# Side-chain changes in a minibinder against an actinomycete deaminase

A loop methionine, with a long, flexible and nonpolar side chain, marks the site on the target, a reactive intermediate/imine deaminase from Actinomycetes. The site consists mostly of loops, with part of a helix.

Target sequence: MPSAAGPPLSTSRWIGDQLHTSGIVAMTPGRDLSSDVNVQIQTIFDQLAGLLSSNDLSTSSVGSVSVYLASMEYFDALNTAYREFFGPPYPVRTTISCGLFPGVLVEMSIIATGRNEQRGEILP

Starting minibinder, 67 residues: DDDTYDRAYAYARAQARRLGLDGYEPGVVRIDDDDDDDDDDYFYFGYRDRDDDDGIYQIYGMVRIRR

A model of the two together, with the target as the first chain:
């Protein structure tokens, strides 16, 4: 009997006019998962920028961000990079500390609003 | 061993075949552990749809590779 499909998640998915993402971590194949939280945060933001661009969106399209930190000691590092990445007006945000995979210091998910330009649809 | 990336990738690819993930590209990332007294490297592995342009991988599992 064949196994179930791979991971039971989508990296991102349009639900109406909103693009929702799974939790994104600093996994860049061919590189190390850095022990430096600043490198992990920047890697996640680079991945988010790529995702947004491929959907013809920008950081200003992001309305909501969920942030999961391995420890609240990373809160100031997060805010420094976050301020640079988004700029005002900022998305709504929840930030918590919780268990993450060992070595993962930061995980984020977002909701952005726009339209799926690949289908030619226009946001009402 | 500098080939631990290749062996971790081979593991992820074999796992993808068992799971029926032929349409997916495996990816691995070595966990940066400054402790060098271990003979092993540890990798997270994950999968991405080959047709997906965003390049984002989700962690599926971890594998230990002897150096």
């Amino acid at each position: 009997m064949p196994s179930a499909a791979g991971p039971p998640l989508s990296t991102s998915r349009w639900i109406g006019d909103q693009l929702h993402t799974s939790g994104i971590v600093a996994m860049t194949p061919g590189r190390d998962l850095s022990s430096d939280v600043n490198v992990q945060i920047q890697t996640i933001f680079d991945q988010l920028a790529g995702l947004l661009s491929s959907n013809d969106l920008s950081t200003s399209s992001v309305g909501s961000v969920s942030v999961y930190l391995a420890s609240m000691e990373y809160f100031d590092a997060l805010n420094t990079a976050y301020r640079e990445f988004f700029g005002p007006p900022y998305p709504v945000r929840t930030t918590i500390s919780c268990g993450l995979f060992p070595g993962v210091l930061v995980e984020m998910s977002i909701i952005a609003t726009g339209r799926n330009e690949q289908r030619g649809e226009i946001l009402p | 061993d500098d080939d631990t990336y290749d062996r971790a990738y081979a593991y992820a690819r074999a796992q993808a075949r068992r799971l029926g993930l032929d349409g997916y590209e495996p990816g691995v990332v070595r966990i940066d552990d400054d402790d060098d007294d271990d003979d092993d490297d540890y990798f997270y592995f994950g999968y991405r749809d080959r047709d997906d342009d965003d390049g984002i991988y989700q962690i599926y599992g971890m594998v230990r590779i002897r150096r």

All structures and outcomes here are computed, and none has been checked by experiment.

That methionine is target Met27, which the binder initially meets through Val29 and Tyr57. The binder's first strand pairs with the backbone of target Gly30 and Leu33, while its third strand reaches from target Val25 and Phe101 to the target's N-terminal stretch. Below, residues belong to the binder unless identified as the target's.

## 1. Positions 30 and 57

Leucine in place of Arg30 and phenylalanine in place of Tyr57 give a poorer predicted binder than the starting design. Arg30 forms a salt bridge with target Asp32, which leucine cannot supply, and Tyr57 rests against target Met27 and Pro29. The lost charge is a plausible cause, but the variant has no reliable placement on the target to confirm it.

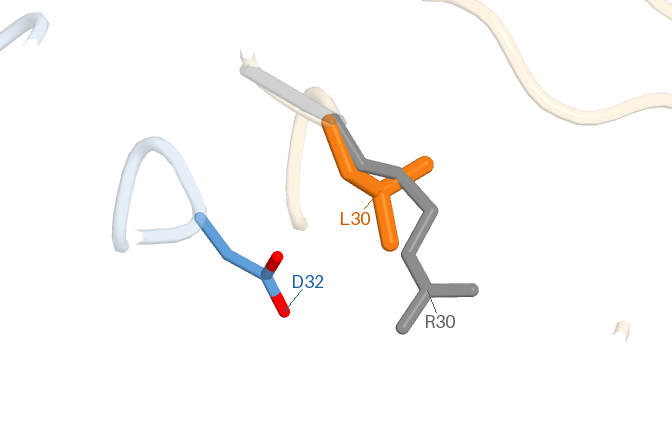
Leucine in place of Arg30 near target Asp32, with the old side chain gray, the new one orange and the target blue. Dashes in these pictures mark polar contacts in a single prediction; the text counts only contacts that most of the models share.

## 2. Positions 18, 19 and 32

With aspartate in place of both Arg18 and Leu19, and threonine in place of Asp32, the variant ranks about level with the start. Threonine removes a negative charge close to target Asp32 and hydrogen-bonds to the backbone of target Leu33 and Ser35. In the helix, position 19 loses its backbone hydrogen bond to target Ser3, and position 18 stays uninvolved. Gains and losses may cancel, and nothing is carried forward.

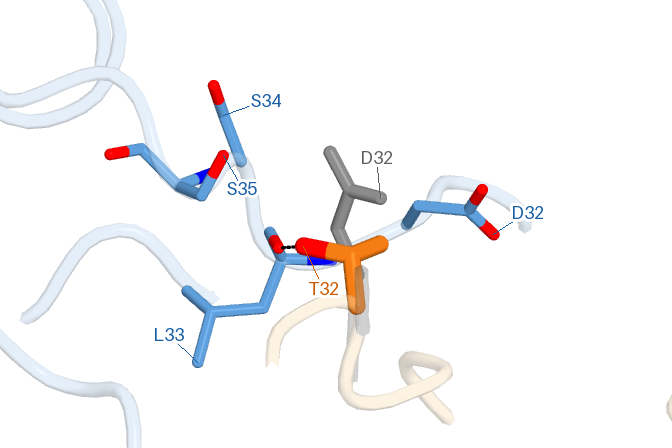
Threonine in place of binder Asp32, with target Asp32, Leu33, Ser34 and Ser35.

## 3. Positions 18 and 57

Glutamine in place of Arg18 and leucine in place of Tyr57 leave predicted binding essentially unchanged. Position 18 again makes no lasting contact. The smaller leucine keeps target Pro29 but no longer reaches target Met27. Tyr44 shifts onto that methionine from target Phe101 and Pro102, which may compensate.

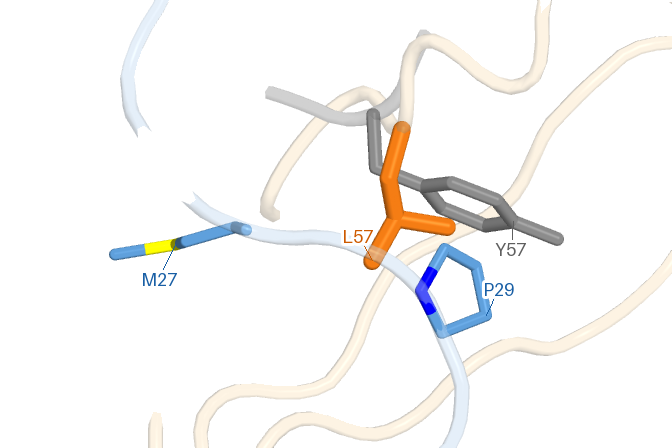
Leucine in place of Tyr57, with target Met27 and Pro29.

## 4. Positions 19, 20 and 44

A variant with histidine in place of Leu19, leucine in place of Gly20 and tryptophan in place of Tyr44 underperforms the start in silico. Tyr44, on the second strand, lies against target Leu33, Phe101 and Pro102 and hydrogen-bonds to that proline's backbone. A larger ring may fit badly there, or the loop may need glycine's flexibility. The modelled complex is too uncertain to say.

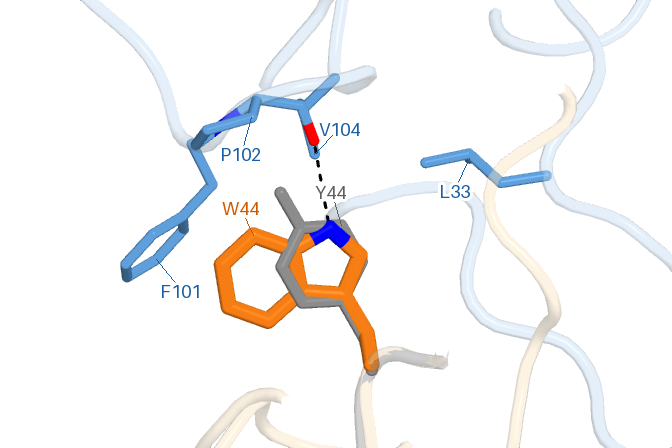
Tryptophan in place of Tyr44, with target Leu33, Phe101, Pro102 and Val104.

## 5. Positions 20 and 45

Alanine in place of Gly20, together with tyrosine in place of Phe45, ranks far worse than the start. The original residues only graze target Ser3 and Met27, respectively, and no dependable binding position emerges, so contacts do not explain the drop. Either change might disturb the binder's own fold.

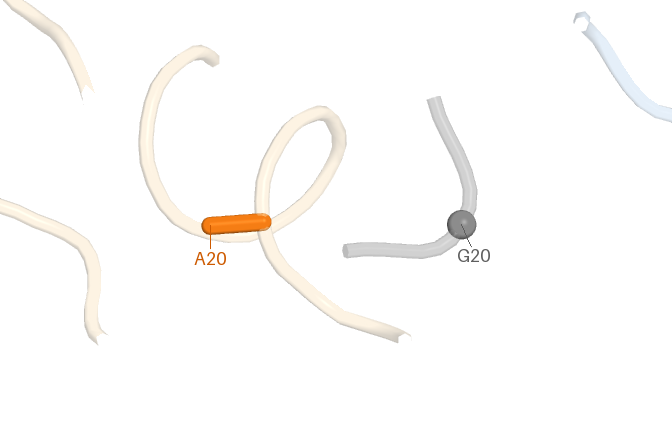
Alanine in place of Gly20, with the variant overlaid on the earlier design's pose.

## 6. Positions 27 and 31

With glutamine in place of Gly27 and tyrosine in place of Ile31, the design is predicted to bind more weakly. Gly27, on the first strand, brushes target Met27 and Pro29, and Ile31 lies at the fringe of target Leu33 and Pro102. Added bulk could crowd the strand pairing, although the variant's placement is unresolved. The start remains the running best.

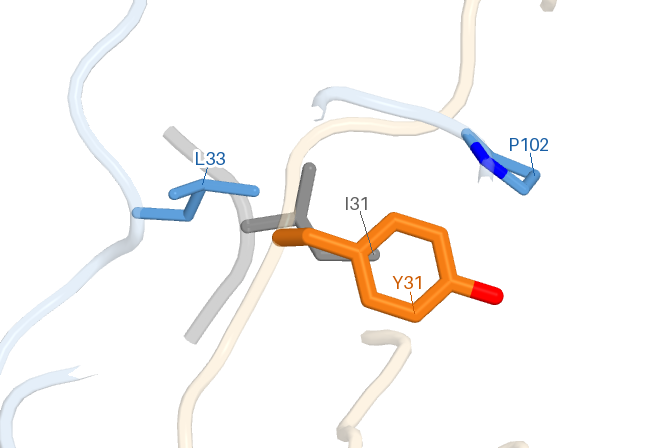
Tyrosine in place of Ile31, with target Leu33 and Pro102.

## 7. Positions 47 and 51

Leucine in place of Tyr47 and alanine in place of Asp51 make a better predicted binder. Whereas Tyr47 has no persistent partner, leucine reaches from the second strand to the nonpolar ring of target Pro7. Position 51 stays off the interface, and Tyr44 loses its packing against target Pro102. The leucine contact is an attractive explanation, but removing a charge from an acidic loop may also help. Both changes enter the running best.

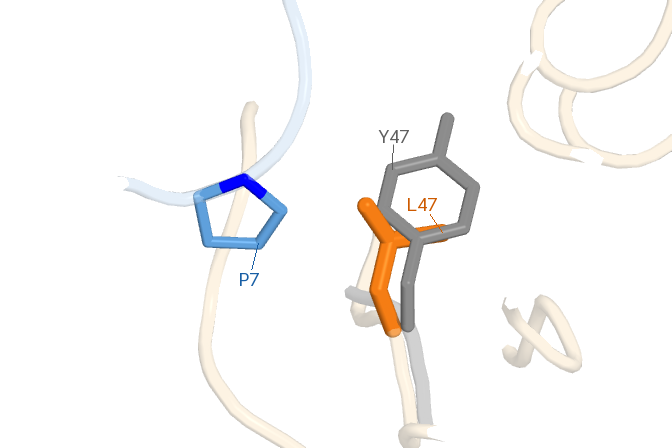
Leucine in place of Tyr47, with target Pro7.

## 8. Positions 32, 57 and 58

Combining proline in place of Asp32, phenylalanine in place of Tyr57 and histidine in place of Gln58 gives a far poorer predicted binder than the running best. Proline touches target Leu33 but, lacking an amide hydrogen, may be unable to keep the backbone hydrogen bond, which disappears. Tyr44 also leaves that leucine. Phe57 retains target Met27 and Pro29, while His58 keeps target Leu9, adds target Pro7 and hydrogen-bonds to target Thr11. These mixed shifts do not account for so large a decline.

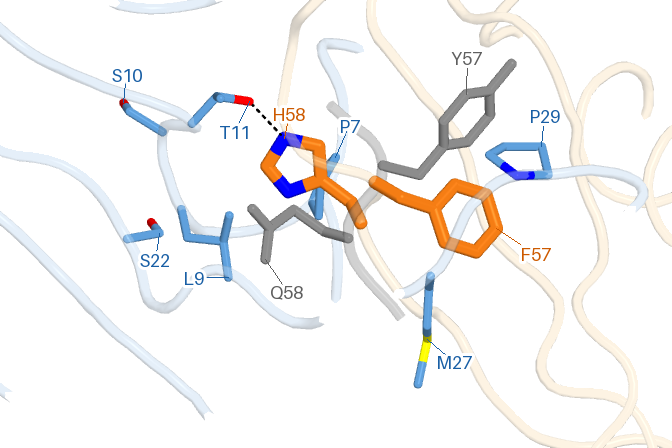
Histidine in place of Gln58 and phenylalanine in place of Tyr57, with target Pro7, Leu9, Thr11, Met27 and Pro29.

## 9. Positions 37, 57 and 58

The variant with alanine in place of Asp37, phenylalanine in place of Tyr57 and histidine in place of Gln58 ranks far worse. Asp37 has no regular target contact to lose, and the new complex cannot be modelled with confidence. Suspicion falls on the two changes shared with variant 8, though neither is tested alone.

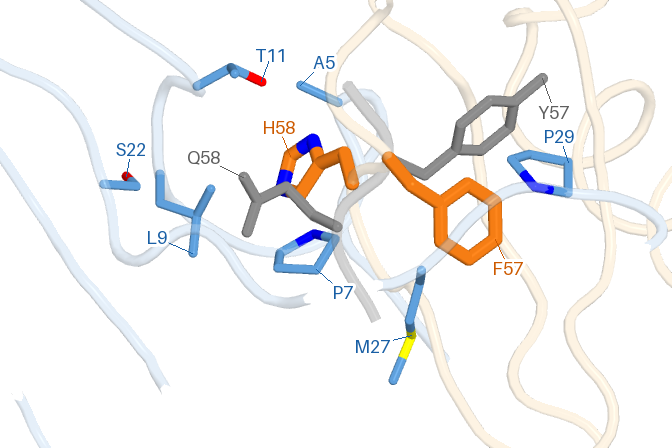
Histidine in place of Gln58 and phenylalanine in place of Tyr57, with target Ala5, Pro7, Leu9, Thr11, Met27 and Pro29.

## 10. Positions 32, 54 and 58

With proline in place of Asp32, serine in place of Asp54 and histidine in place of Gln58, the design outperforms the running best in silico and replaces it. Gln58 touches only target Leu9, whereas histidine also lies against target Thr11 and hydrogen-bonds to it. A polar ring suits threonine's combination of methyl and hydroxyl groups, and Asp52 now meets the same residue. Pro32 trades a backbone hydrogen bond for packing against target Leu33 and Ser35, and position 54 stays on target Leu51.

This design differs from variant 8 only at positions 54 and 57, so the reversal reflects gaining serine, keeping tyrosine, or both.

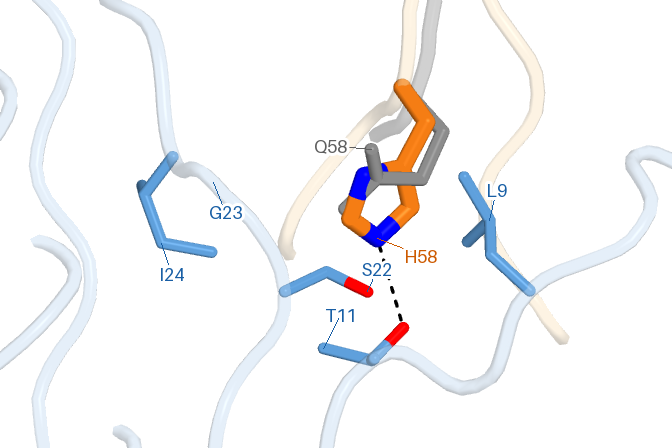
Histidine in place of Gln58, with target Leu9, Thr11, Ser22, Gly23 and Ile24.

## 11. Positions 46 and 55

Given valine in place of Gly46 and asparagine in place of Gly55, the design is predicted to bind more tightly. Gly46 hardly reaches target Met27, but valine, a branched residue well suited to strands, offers it a nonpolar surface. Asn55 only skims target Gln47. Meanwhile, Tyr5 moves its hydrogen bonding from target Gly30 to target Arg31 and Asp32. Covering the methionine probably contributes, although the changes are not separated. Both are carried forward.

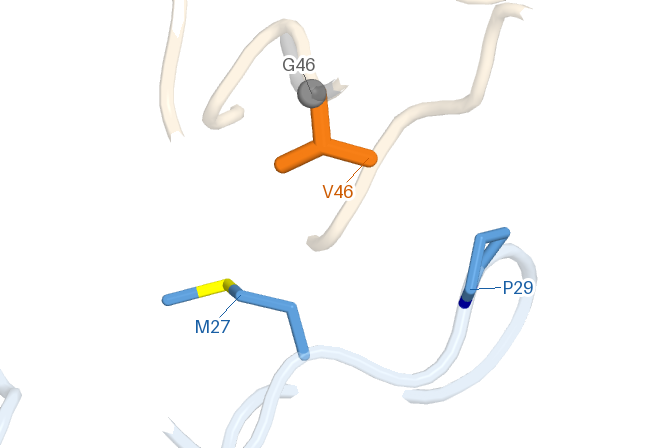
Valine in place of Gly46, with target Met27 and Pro29.

## 12. Positions 20, 30 and 60

Asparagine in place of Gly20, tyrosine in place of Arg30 and methionine in place of Tyr60 yield a poorer predicted binder. Position 20 loses a backbone hydrogen bond to target Ser3. Tyr30 preserves the strand pairing but not the salt bridge to target Asp32. Met60 holds target Pro7 while giving up target Gly6 and a hydrogen bond to the backbone of target Ala5. Any of these losses could matter.

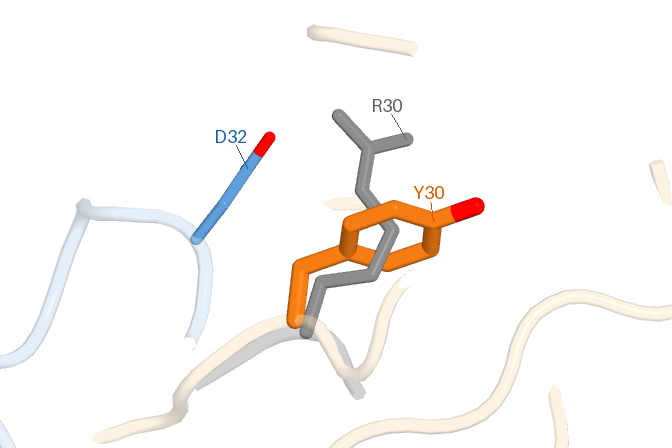
Tyrosine in place of Arg30, with target Asp32.

## 13. Positions 5 and 57

Methionine in place of Tyr5 and phenylalanine in place of Tyr57 leave the ranking about the same, and neither is adopted. From the helix, Met5 still covers target Gly30 and Arg31, but without tyrosine's hydrogen bonds. Phe57 stays on target Pro29. Packing may suffice at both positions, or a new backbone hydrogen bond between Arg30 and target Arg31 may offset the loss.

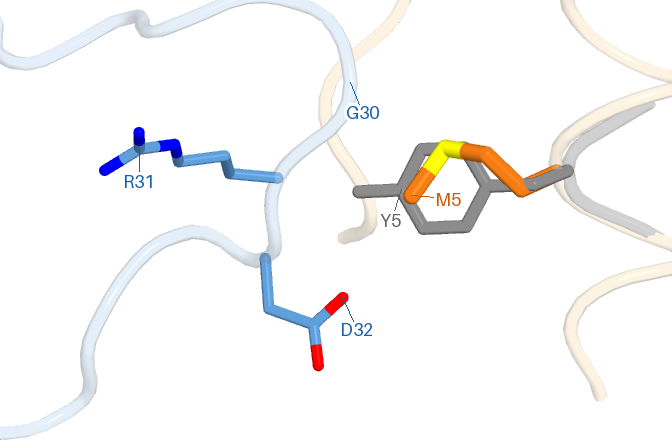
Methionine in place of Tyr5, with target Gly30, Arg31 and Asp32.

## 14. Positions 23 and 57

With alanine in place of Gly23 and phenylalanine in place of Tyr57, the variant performs on a par with the running best in silico. Position 23 has no settled contact, and either ring at 57 rests on target Pro29. The Tyr57 hydroxyl therefore appears dispensable in this design, which cautions against blaming phenylalanine alone for earlier declines.

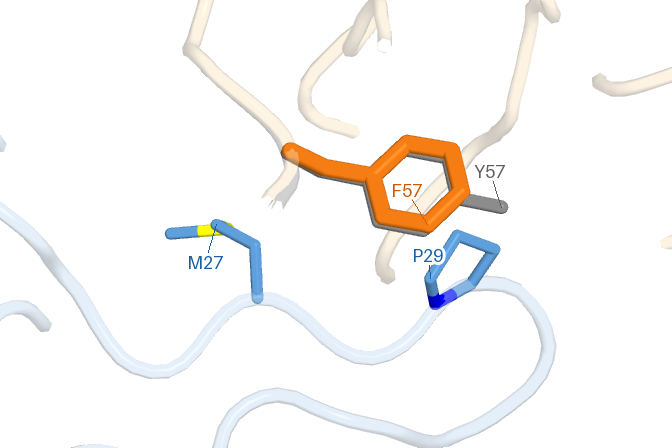
Phenylalanine in place of Tyr57, with target Met27 and Pro29.

## 15. Positions 34 and 39

Lysine in place of Asp34 and proline in place of Asp39 make no clear difference to predicted binding. Neither loop position engages the target consistently, before or after, which may be why a charge reversal and a stiffer backbone are tolerated. The running best stands.

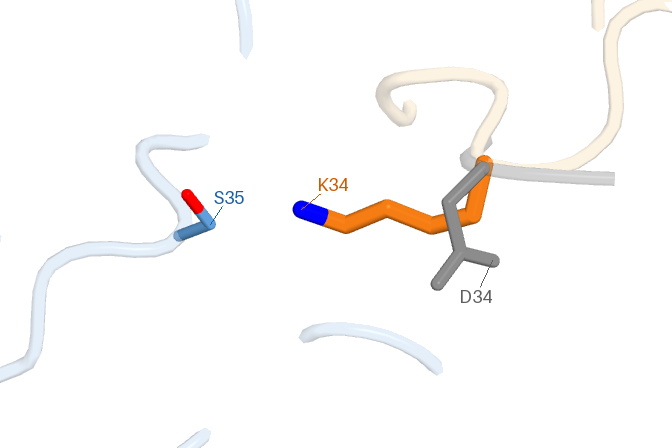
Lysine in place of Asp34, with target Ser35.

## 16. Positions 56 and 58

With tyrosine in place of Ile56 and glutamine in place of His58, the design is predicted to bind far more weakly. Ile56 spans target Thr11 and Ile24 and the target's helical Gln47 and Leu51. Tyrosine leaves the helix for target Ser22 and Gly23. Gln58 meets target Pro7 and Leu9 but loses target Thr11. Since earlier running bests tolerate glutamine, a poorly fitting ring at 56 is a reasonable suspect, though both changes may contribute.

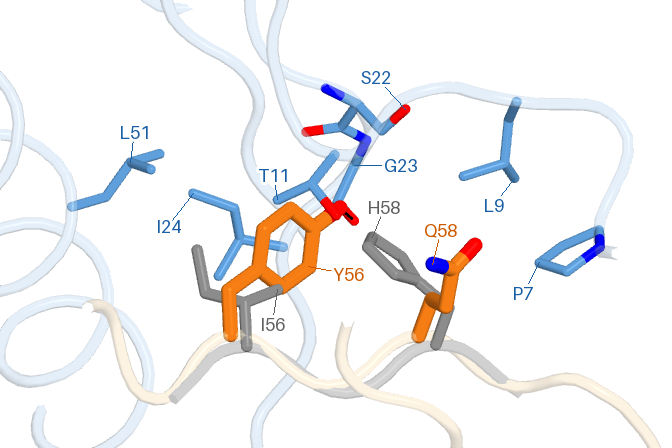
Tyrosine in place of Ile56 and glutamine in place of His58, with target Leu9, Thr11, Ser22, Gly23, Ile24 and Leu51.

## 17. Positions 52 and 57

Arginine in place of Asp52 and leucine in place of Tyr57 produce a variant that ranks far worse. Asp52 hydrogen-bonds to target Thr11, whereas the longer, positive arginine scarcely contacts it. His58 also loses its bond to that threonine. Leu57 covers target Met27 and Pro29, but Val46 comes off the methionine. As leucine is tolerated in variant 3, disruption around the threonine seems the likelier cause.

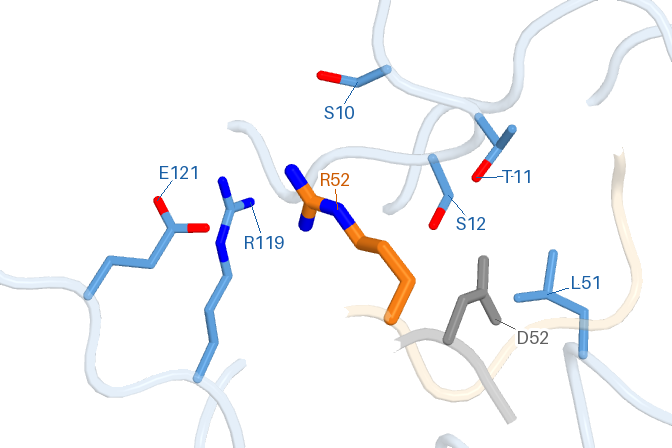
Arginine in place of Asp52, with target Ser10, Thr11, Ser12, Leu51, Arg119 and Glu121.

## 18. Positions 5, 24 and 52

A variant with leucine in place of Tyr5 and arginine in place of both Tyr24 and Asp52 underperforms by a wide margin in silico. Position 5 lets go of target Gly30, Arg31 and Asp32, position 24 of target Pro2, Gly6 and Pro7, and position 52 of target Thr11. The binder shifts, and Leu47 also leaves target Pro7. Arg52 again accompanies a steep decline, but losing the aromatic surfaces could be as important.

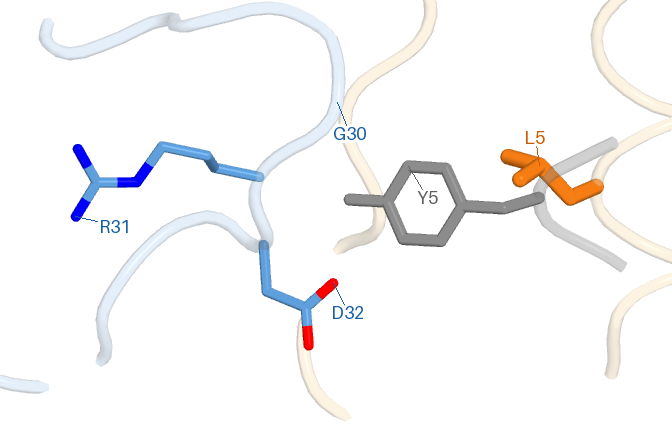
Leucine in place of Tyr5, with target Gly30, Arg31 and Asp32.

## The resulting design and the target's preferences

Variant 11 is the overall best, a far better predicted binder than the start, with a confidently modelled interface. It carries Pro32, Val46, Leu47, Ala51, Ser54, Asn55 and His58.

Final sequence: DDDTYDRAYAYARAQARRLGLDGYEPGVVRIPDDDDDDDDDYFYFVLRDRADDSNIYHIYGMVRIRR

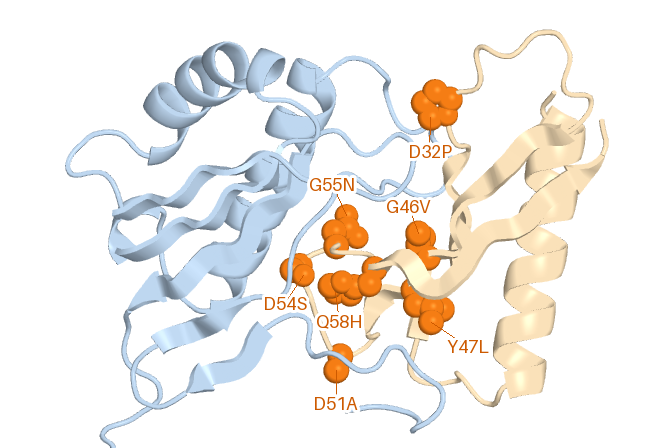
The final complex, with the target pale blue, the binder pale orange and side chains that differ from the start as orange spheres.

The predictions favor nonpolar cover for target Met27, supplied by Val29, Tyr44, Val46 and Ile59, beside a first strand that pairs with the target backbone and presents Arg30 to target Asp32. They also favor aromatic or aliphatic surfaces around target Pro7, from Tyr24, Leu47 and Tyr60. At target Thr11, the preferred partners are the hydrogen-bonding Asp52 and His58, with branched Ile56 bridging to the target helix. Positions 5 and 57 appear to need mainly packing surface, and positions 18, 23, 34 and 39 accept the changes tried.

The predictions disfavor arginine at 52, tyrosine at 56, losing the charge at 30 and replacing Gly20. Each of these is tested only alongside other changes, so the reasons to avoid them remain inferences.